Biochemist: The target is a NIPSNAP family protein from an unclassified Streptomyces: MITCVVRYVIDPEKTEAFERFGRRWMALVDAHGGSHHGYYLPAEGASDEALALFSFPSLAEYERYRELFGRDPEFIEADRIRDDSGCVLRHERTFMRPLERHA

The starting nanobody, numbered sequentially like the target, is: QVQLVESGGGLVQAGGSLRLSCAASGRTYSIDYAGWFRQAPGKEREFVAVVSWGSGRTDYAHSVKGRFTISRDNAKNTVYLQMNSLKPEDTAVYYCAVNLFGGNRNRFDYWGQGTQVTVSS

Structural biologist: All structures and outcomes here are model predictions, untested by experiment.

Biochemist: Would Y29G, in the binder's CDR1, change its predicted binding?

Structural biologist: Yes, it is predicted to bind more weakly. The tyrosine lies against the target's helical Y62, E63 and R66. Glycine keeps the backbone hydrogen bond to R66 but has no side chain to cover that surface, which probably explains the loss.

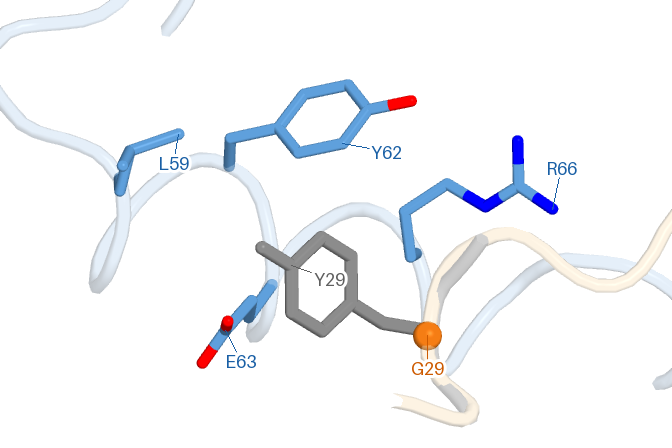
Y29G beside target L59, Y62, E63 and R66, with the old side chain gray, the new residue orange and the target's residues blue. Dashes in these pictures mark polar contacts in a single prediction; a bond that most other predictions lack is treated as absent in the text.

Biochemist: Would Y29K with R57Y in CDR2 be expected to raise or lower binding?

Structural biologist: Lower it, most likely. Lysine forms a salt bridge with target E67 but gives up the packing against Y62 and R66. Tyrosine at 57 still touches target D83, yet loses arginine's hydrogen bond to that backbone and its salt bridge to D84. Either substitution could be responsible.

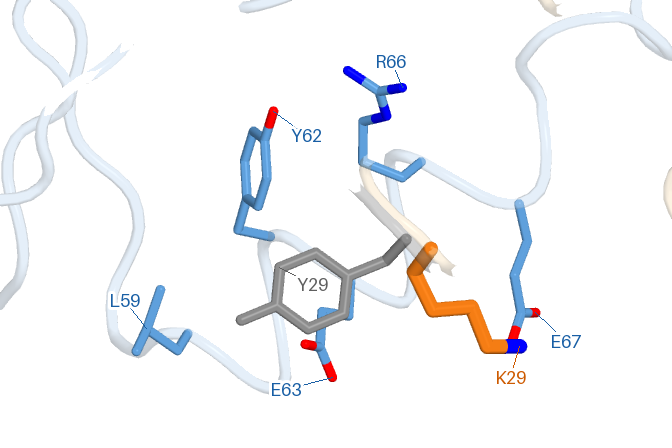
Y29K with target Y62, E63, R66 and E67.

Biochemist: What is the expected outcome of Y33E, in CDR1?

Structural biologist: Greatly diminished binding is predicted, with no reliable placement on the target. The tyrosine hydrogen-bonds to target D83. Glutamate is shorter and would bring negative charge toward that aspartate, so lost reach and repulsion are both plausible.

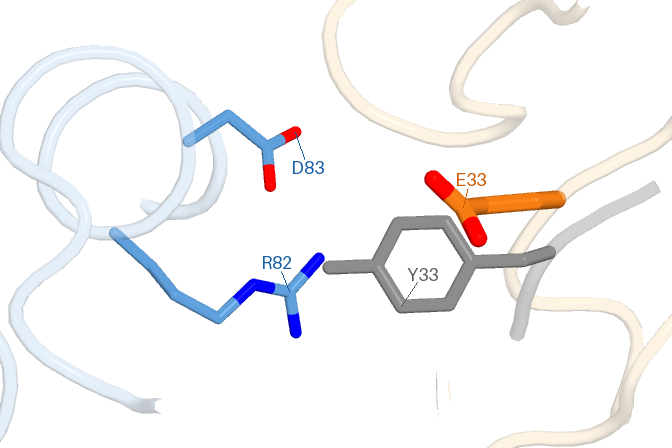
Y33E near target R82 and D83.

Biochemist: Would S30G, also in CDR1, make a difference?

Structural biologist: Yes, predicted binding is stronger, and this mutant becomes the working design. Both residues hydrogen-bond to target R93 through their backbone, and the binder's framework N74 now touches target G70. Those contacts explain little; glycine may let the loop settle more comfortably.

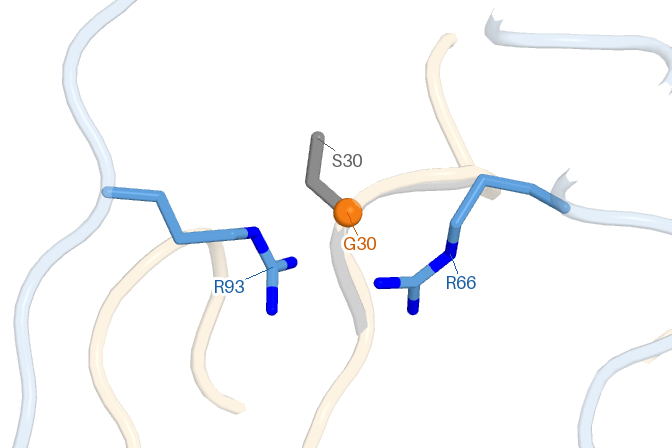
S30G beside target R66 and R93.

Biochemist: Is S52N with S55G, both in CDR2, predicted to raise or lower binding?

Structural biologist: Lower it sharply, most likely. Both serines hydrogen-bond to target D83, and S55 also nestles against D79 and R80. Asparagine only grazes R82 and D83, while glycine makes just a backbone hydrogen bond to D79. The binder's salt bridges from D32 to R66 and from R57 to D84 also go. The paired hydroxyls seem valuable, though I cannot separate their contributions.

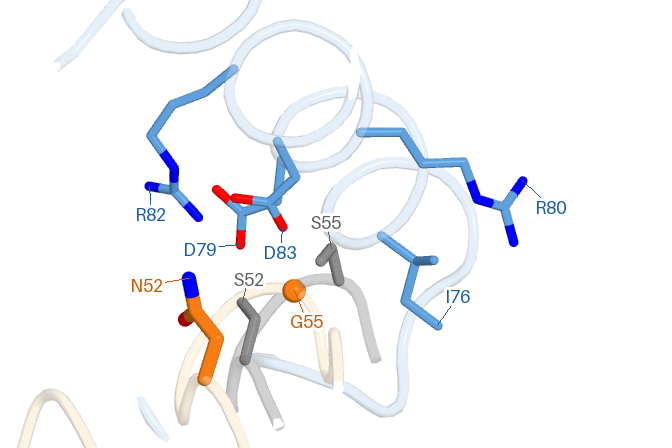
S52N and S55G with target D79, R80, R82 and D83.

Biochemist: What should we expect from S52D together with F101R in CDR3?

Structural biologist: Far poorer predicted binding, with no dependable model of the complex. Aspartate would replace a hydrogen-bond donor to target D83 with a like charge. Arginine would put positive charge where phenylalanine rests on target R93 and F95. Either could be disruptive.

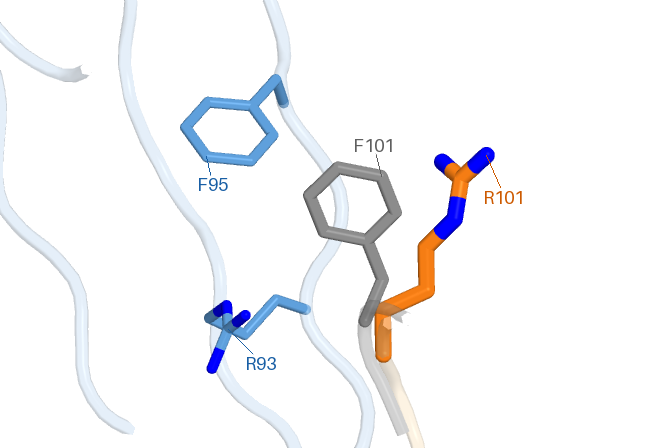
F101R, overlaid on the earlier design's pose, with target R93 and F95.

Biochemist: Would F101L alone be expected to bind any differently from the working design?

Structural biologist: Essentially no differently, by prediction, so we keep phenylalanine. Leucine preserves the backbone pairing with target R93 but loses the packing on R93 and F95. Elsewhere, binder Y29 loses contacts, while binder R27 gains a salt bridge to E63 and Y33 a hydrogen bond to R82. These shifts may cancel.

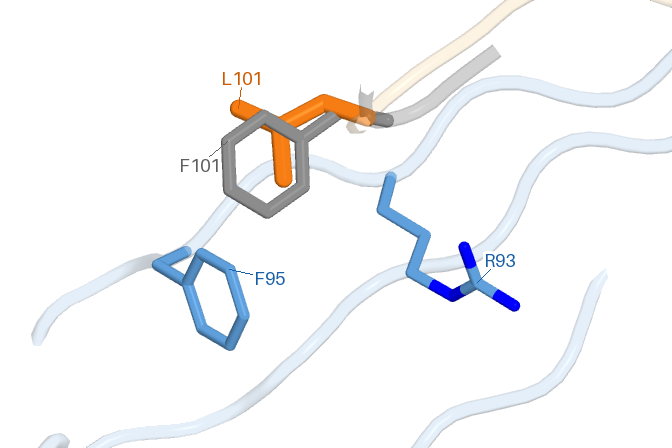
F101L beside target R93 and F95.

Biochemist: Is Y33V expected to raise or lower binding?

Structural biologist: Lower it greatly, most likely; no convincing bound arrangement emerges. Valine cannot make tyrosine's hydrogen bond to target D83. Since it is uncharged, repulsion cannot explain both replacements here, which suggests that tyrosine's ring and far-reaching hydroxyl matter.

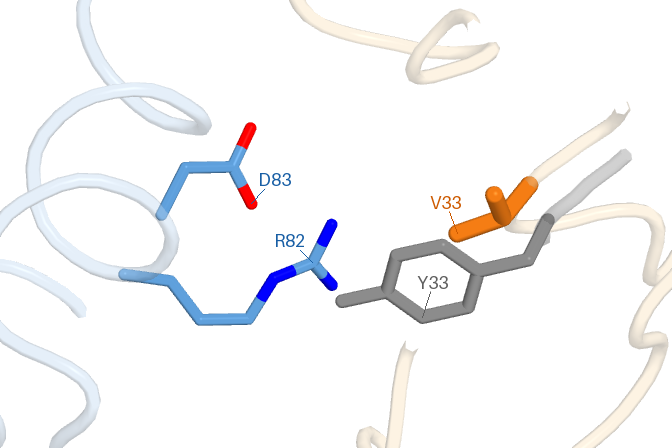
Y33V near target R82 and D83.

Biochemist: What is predicted for Y29W?

Structural biologist: Binding is expected to be about unchanged, so tyrosine stays. Tryptophan still covers target Y62, E63 and R66, trades L59 for F95 and adds a hydrogen bond to E63. Binder G30 loses its bond to R93. Set against glycine and lysine, this suggests a patch suited to a broad aromatic ring.

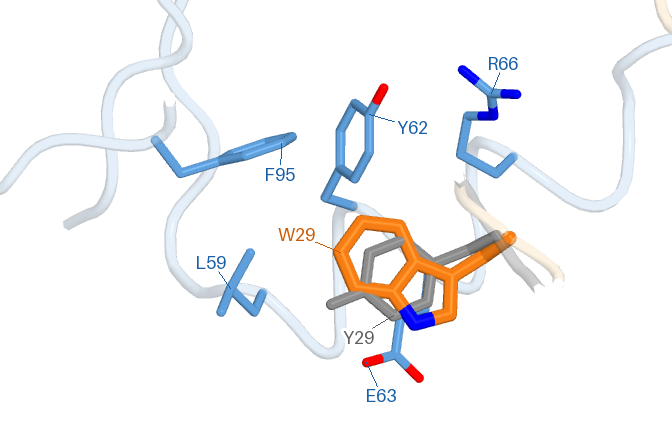
Y29W among target L59, Y62, E63, R66 and F95.

Biochemist: Would R57N with G103S in CDR3 alter the modelled binding?

Structural biologist: Hardly at all in the prediction, and neither is carried forward. Asparagine replaces the salt bridge to target D84 with a hydrogen bond. Serine keeps the backbone pairing with target H91 and adds hydrogen bonds and packing there. A loss may offset a gain, or both may be neutral.

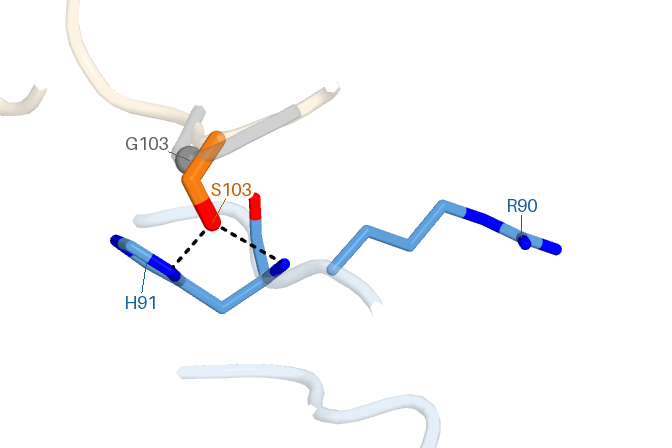
G103S beside target R90 and H91.

Biochemist: Would G30L with G103F be predicted to raise or lower binding?

Structural biologist: Lower it, most likely. Leucine reaches target F95, but the backbone bond from position 30 to R93 disappears, as does binder N74's contact with G70. Phenylalanine keeps the backbone pairing with target H91 and adds nothing. The extra bulk seems unhelpful, though the pair does not show where.

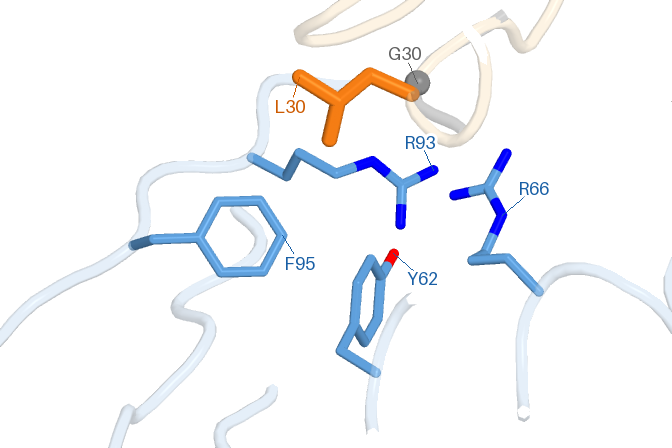
G30L with target Y62, R66, R93 and F95.

Biochemist: What is the likely outcome of S55H?

Structural biologist: A severe drop in predicted binding, with the binder no longer confidently docked. Serine fits closely against target D79, R80 and D83 and hydrogen-bonds to D83. A histidine ring may simply be too large for that spot on the helix.

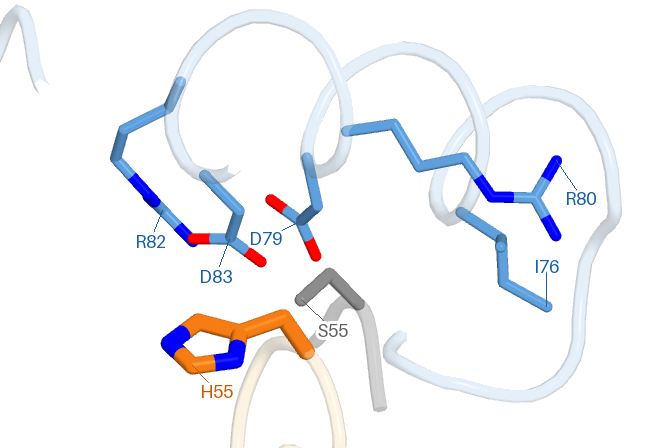
S55H near target D79, R80 and D83.

Biochemist: Would F101L with N104S, both in CDR3, be expected to bind differently?

Structural biologist: Yes, more strongly in the prediction, and both enter the working design. Leucine keeps the backbone pairing with target R93 and touches F95, while serine rests against R90, which asparagine only brushed. Binder Y33 and G103 gain hydrogen bonds to R82 and H91, though Y29 leaves Y62 and R66, and binder R107 nears the like-charged R90. F101L alone looked neutral, so I suspect the serine or the combination.

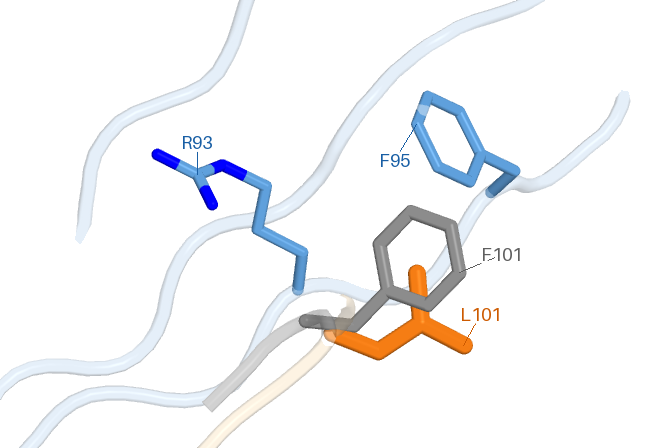
F101L with target R93 and F95.

Biochemist: Is R105F, in CDR3, predicted to raise or lower binding?

Structural biologist: Lower it drastically, most likely, leaving no trustworthy pose. The arginine makes only glancing contact with target D83, so direct contacts do not explain this. It might support the loop's shape or supply favorable charge near that aspartate.

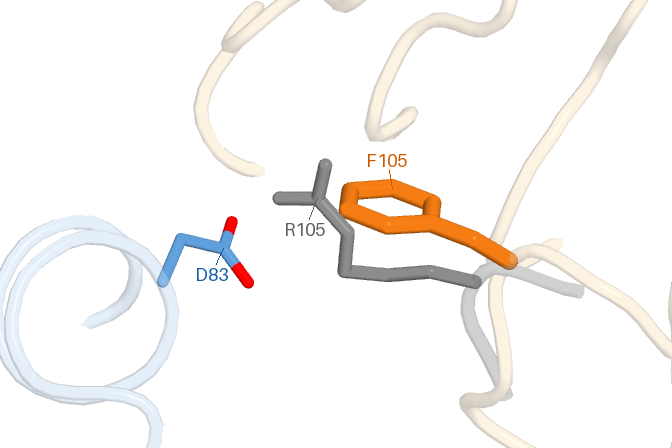
R105F near target D83.

Biochemist: What do you expect from G30L by itself?

Structural biologist: Diminished binding is predicted. Glycine now just skims target R66, whereas leucine lies against F95. Binder Y29 shifts from L59 back to Y62 and R66. Despite the added contacts, leucine ranks below glycine, as serine did, so this position may need glycine's flexibility or small size.

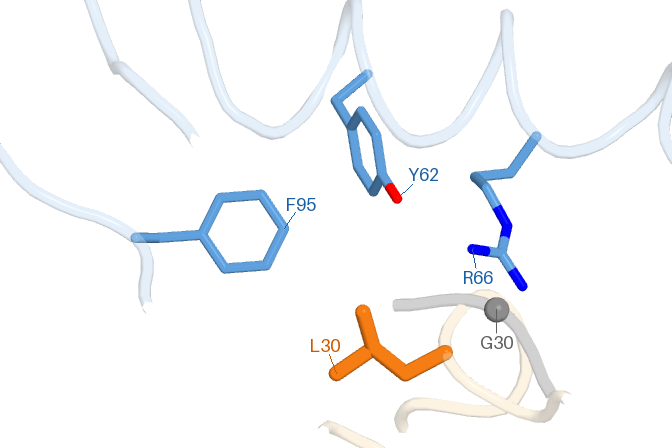
G30L beside target Y62, R66 and F95.

Biochemist: Would S55G with L101F change the computed binding?

Structural biologist: Yes, it is modelled as weaker. Glycine loses serine's packing and its hydrogen bond to target D83, making only a backbone bond to R80. Phenylalanine adds packing on target R93, but binder Y33 loses its bonds to R82 and D83. Leucine and phenylalanine were comparable earlier, so S55G is the likelier cause, though it is not isolated.

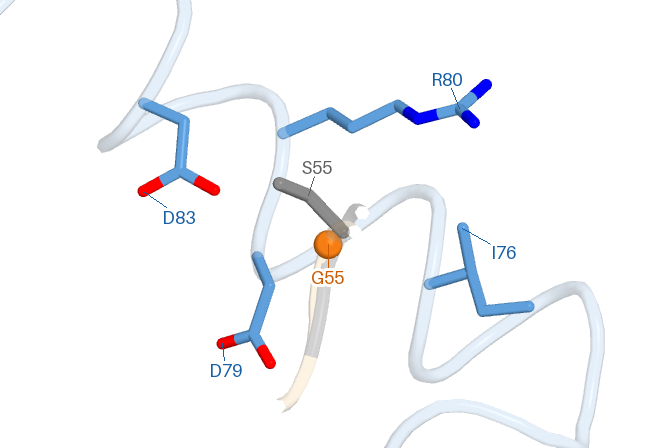
S55G with target I76, D79, R80 and D83.

Biochemist: Is R105L expected to raise or lower binding?

Structural biologist: Lower it steeply, most likely, again without a credible complex. The slight contact lost with target D83 hardly accounts for that. Aromatic and aliphatic replacements fare alike, hinting that arginine's charge or hydrogen bonding is what counts.

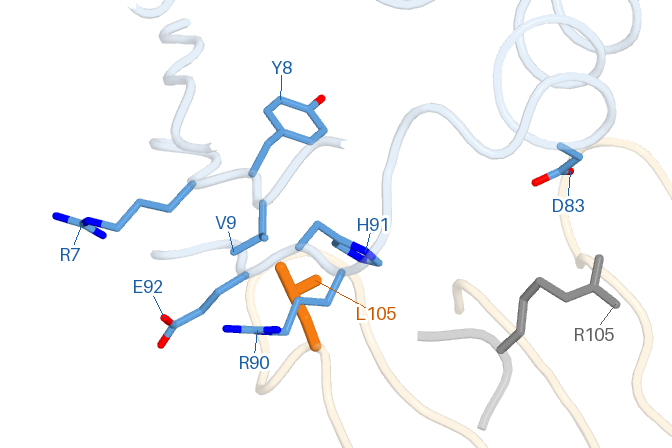
R105L, overlaid on the earlier design's pose, with target D83, R90, H91 and E92.

Biochemist: What is the expected outcome of L101Y?

Structural biologist: Improved binding is predicted, so it joins the working design. Like leucine, tyrosine pairs with the backbone of target R93 and lies against F95, and binder Y29 regains Y62. A ring with a polar tip may suit this aromatic and charged surface, but the contacts do not establish why.

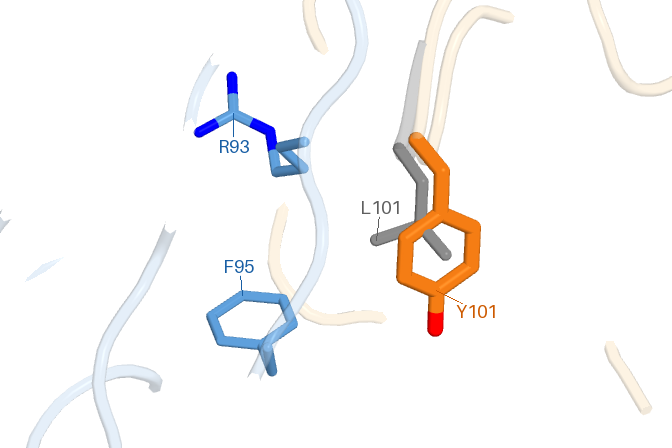
L101Y beside target R93 and F95.

Biochemist: Which design comes out best overall?

Structural biologist: The one carrying S30G, F101Y and N104S. It has a confidently modelled interface and is predicted to bind far better than the starting nanobody.

Its sequence is: QVQLVESGGGLVQAGGSLRLSCAASGRTYGIDYAGWFRQAPGKEREFVAVVSWGSGRTDYAHSVKGRFTISRDNAKNTVYLQMNSLKPEDTAVYYCAVNLYGGSRNRFDYWGQGTQVTVSS

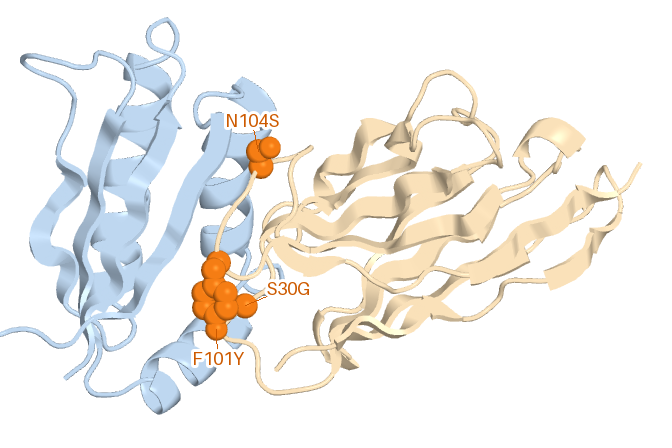
The final complex, with the target pale blue, the binder pale orange and side chains that differ from the start as orange spheres.

Biochemist: So what does this target want from a binder?

Structural biologist: The predictions favor hydroxyl groups gathered around target D83, from binder Y33, S52 and S55, with R57 pairing with neighboring D84. They favor a large aromatic at binder 29 against target L59, Y62 and E63, followed by glycine at 30. Binder D32 bridges target R66 and R93, although it was never varied.

Along the target's strand, binder 101 and 103 pair with the backbone of R93 and H91. Tyrosine is favored at 101, against F95, and serine tentatively at 104, against R90. Arginine is favored at 105 despite its sparse contacts.

The predictions argue against acidic side chains facing D83, shorter residues at 33, stripping the ring from 29, bulk at 30 or 55, and hydrophobic replacements at 105.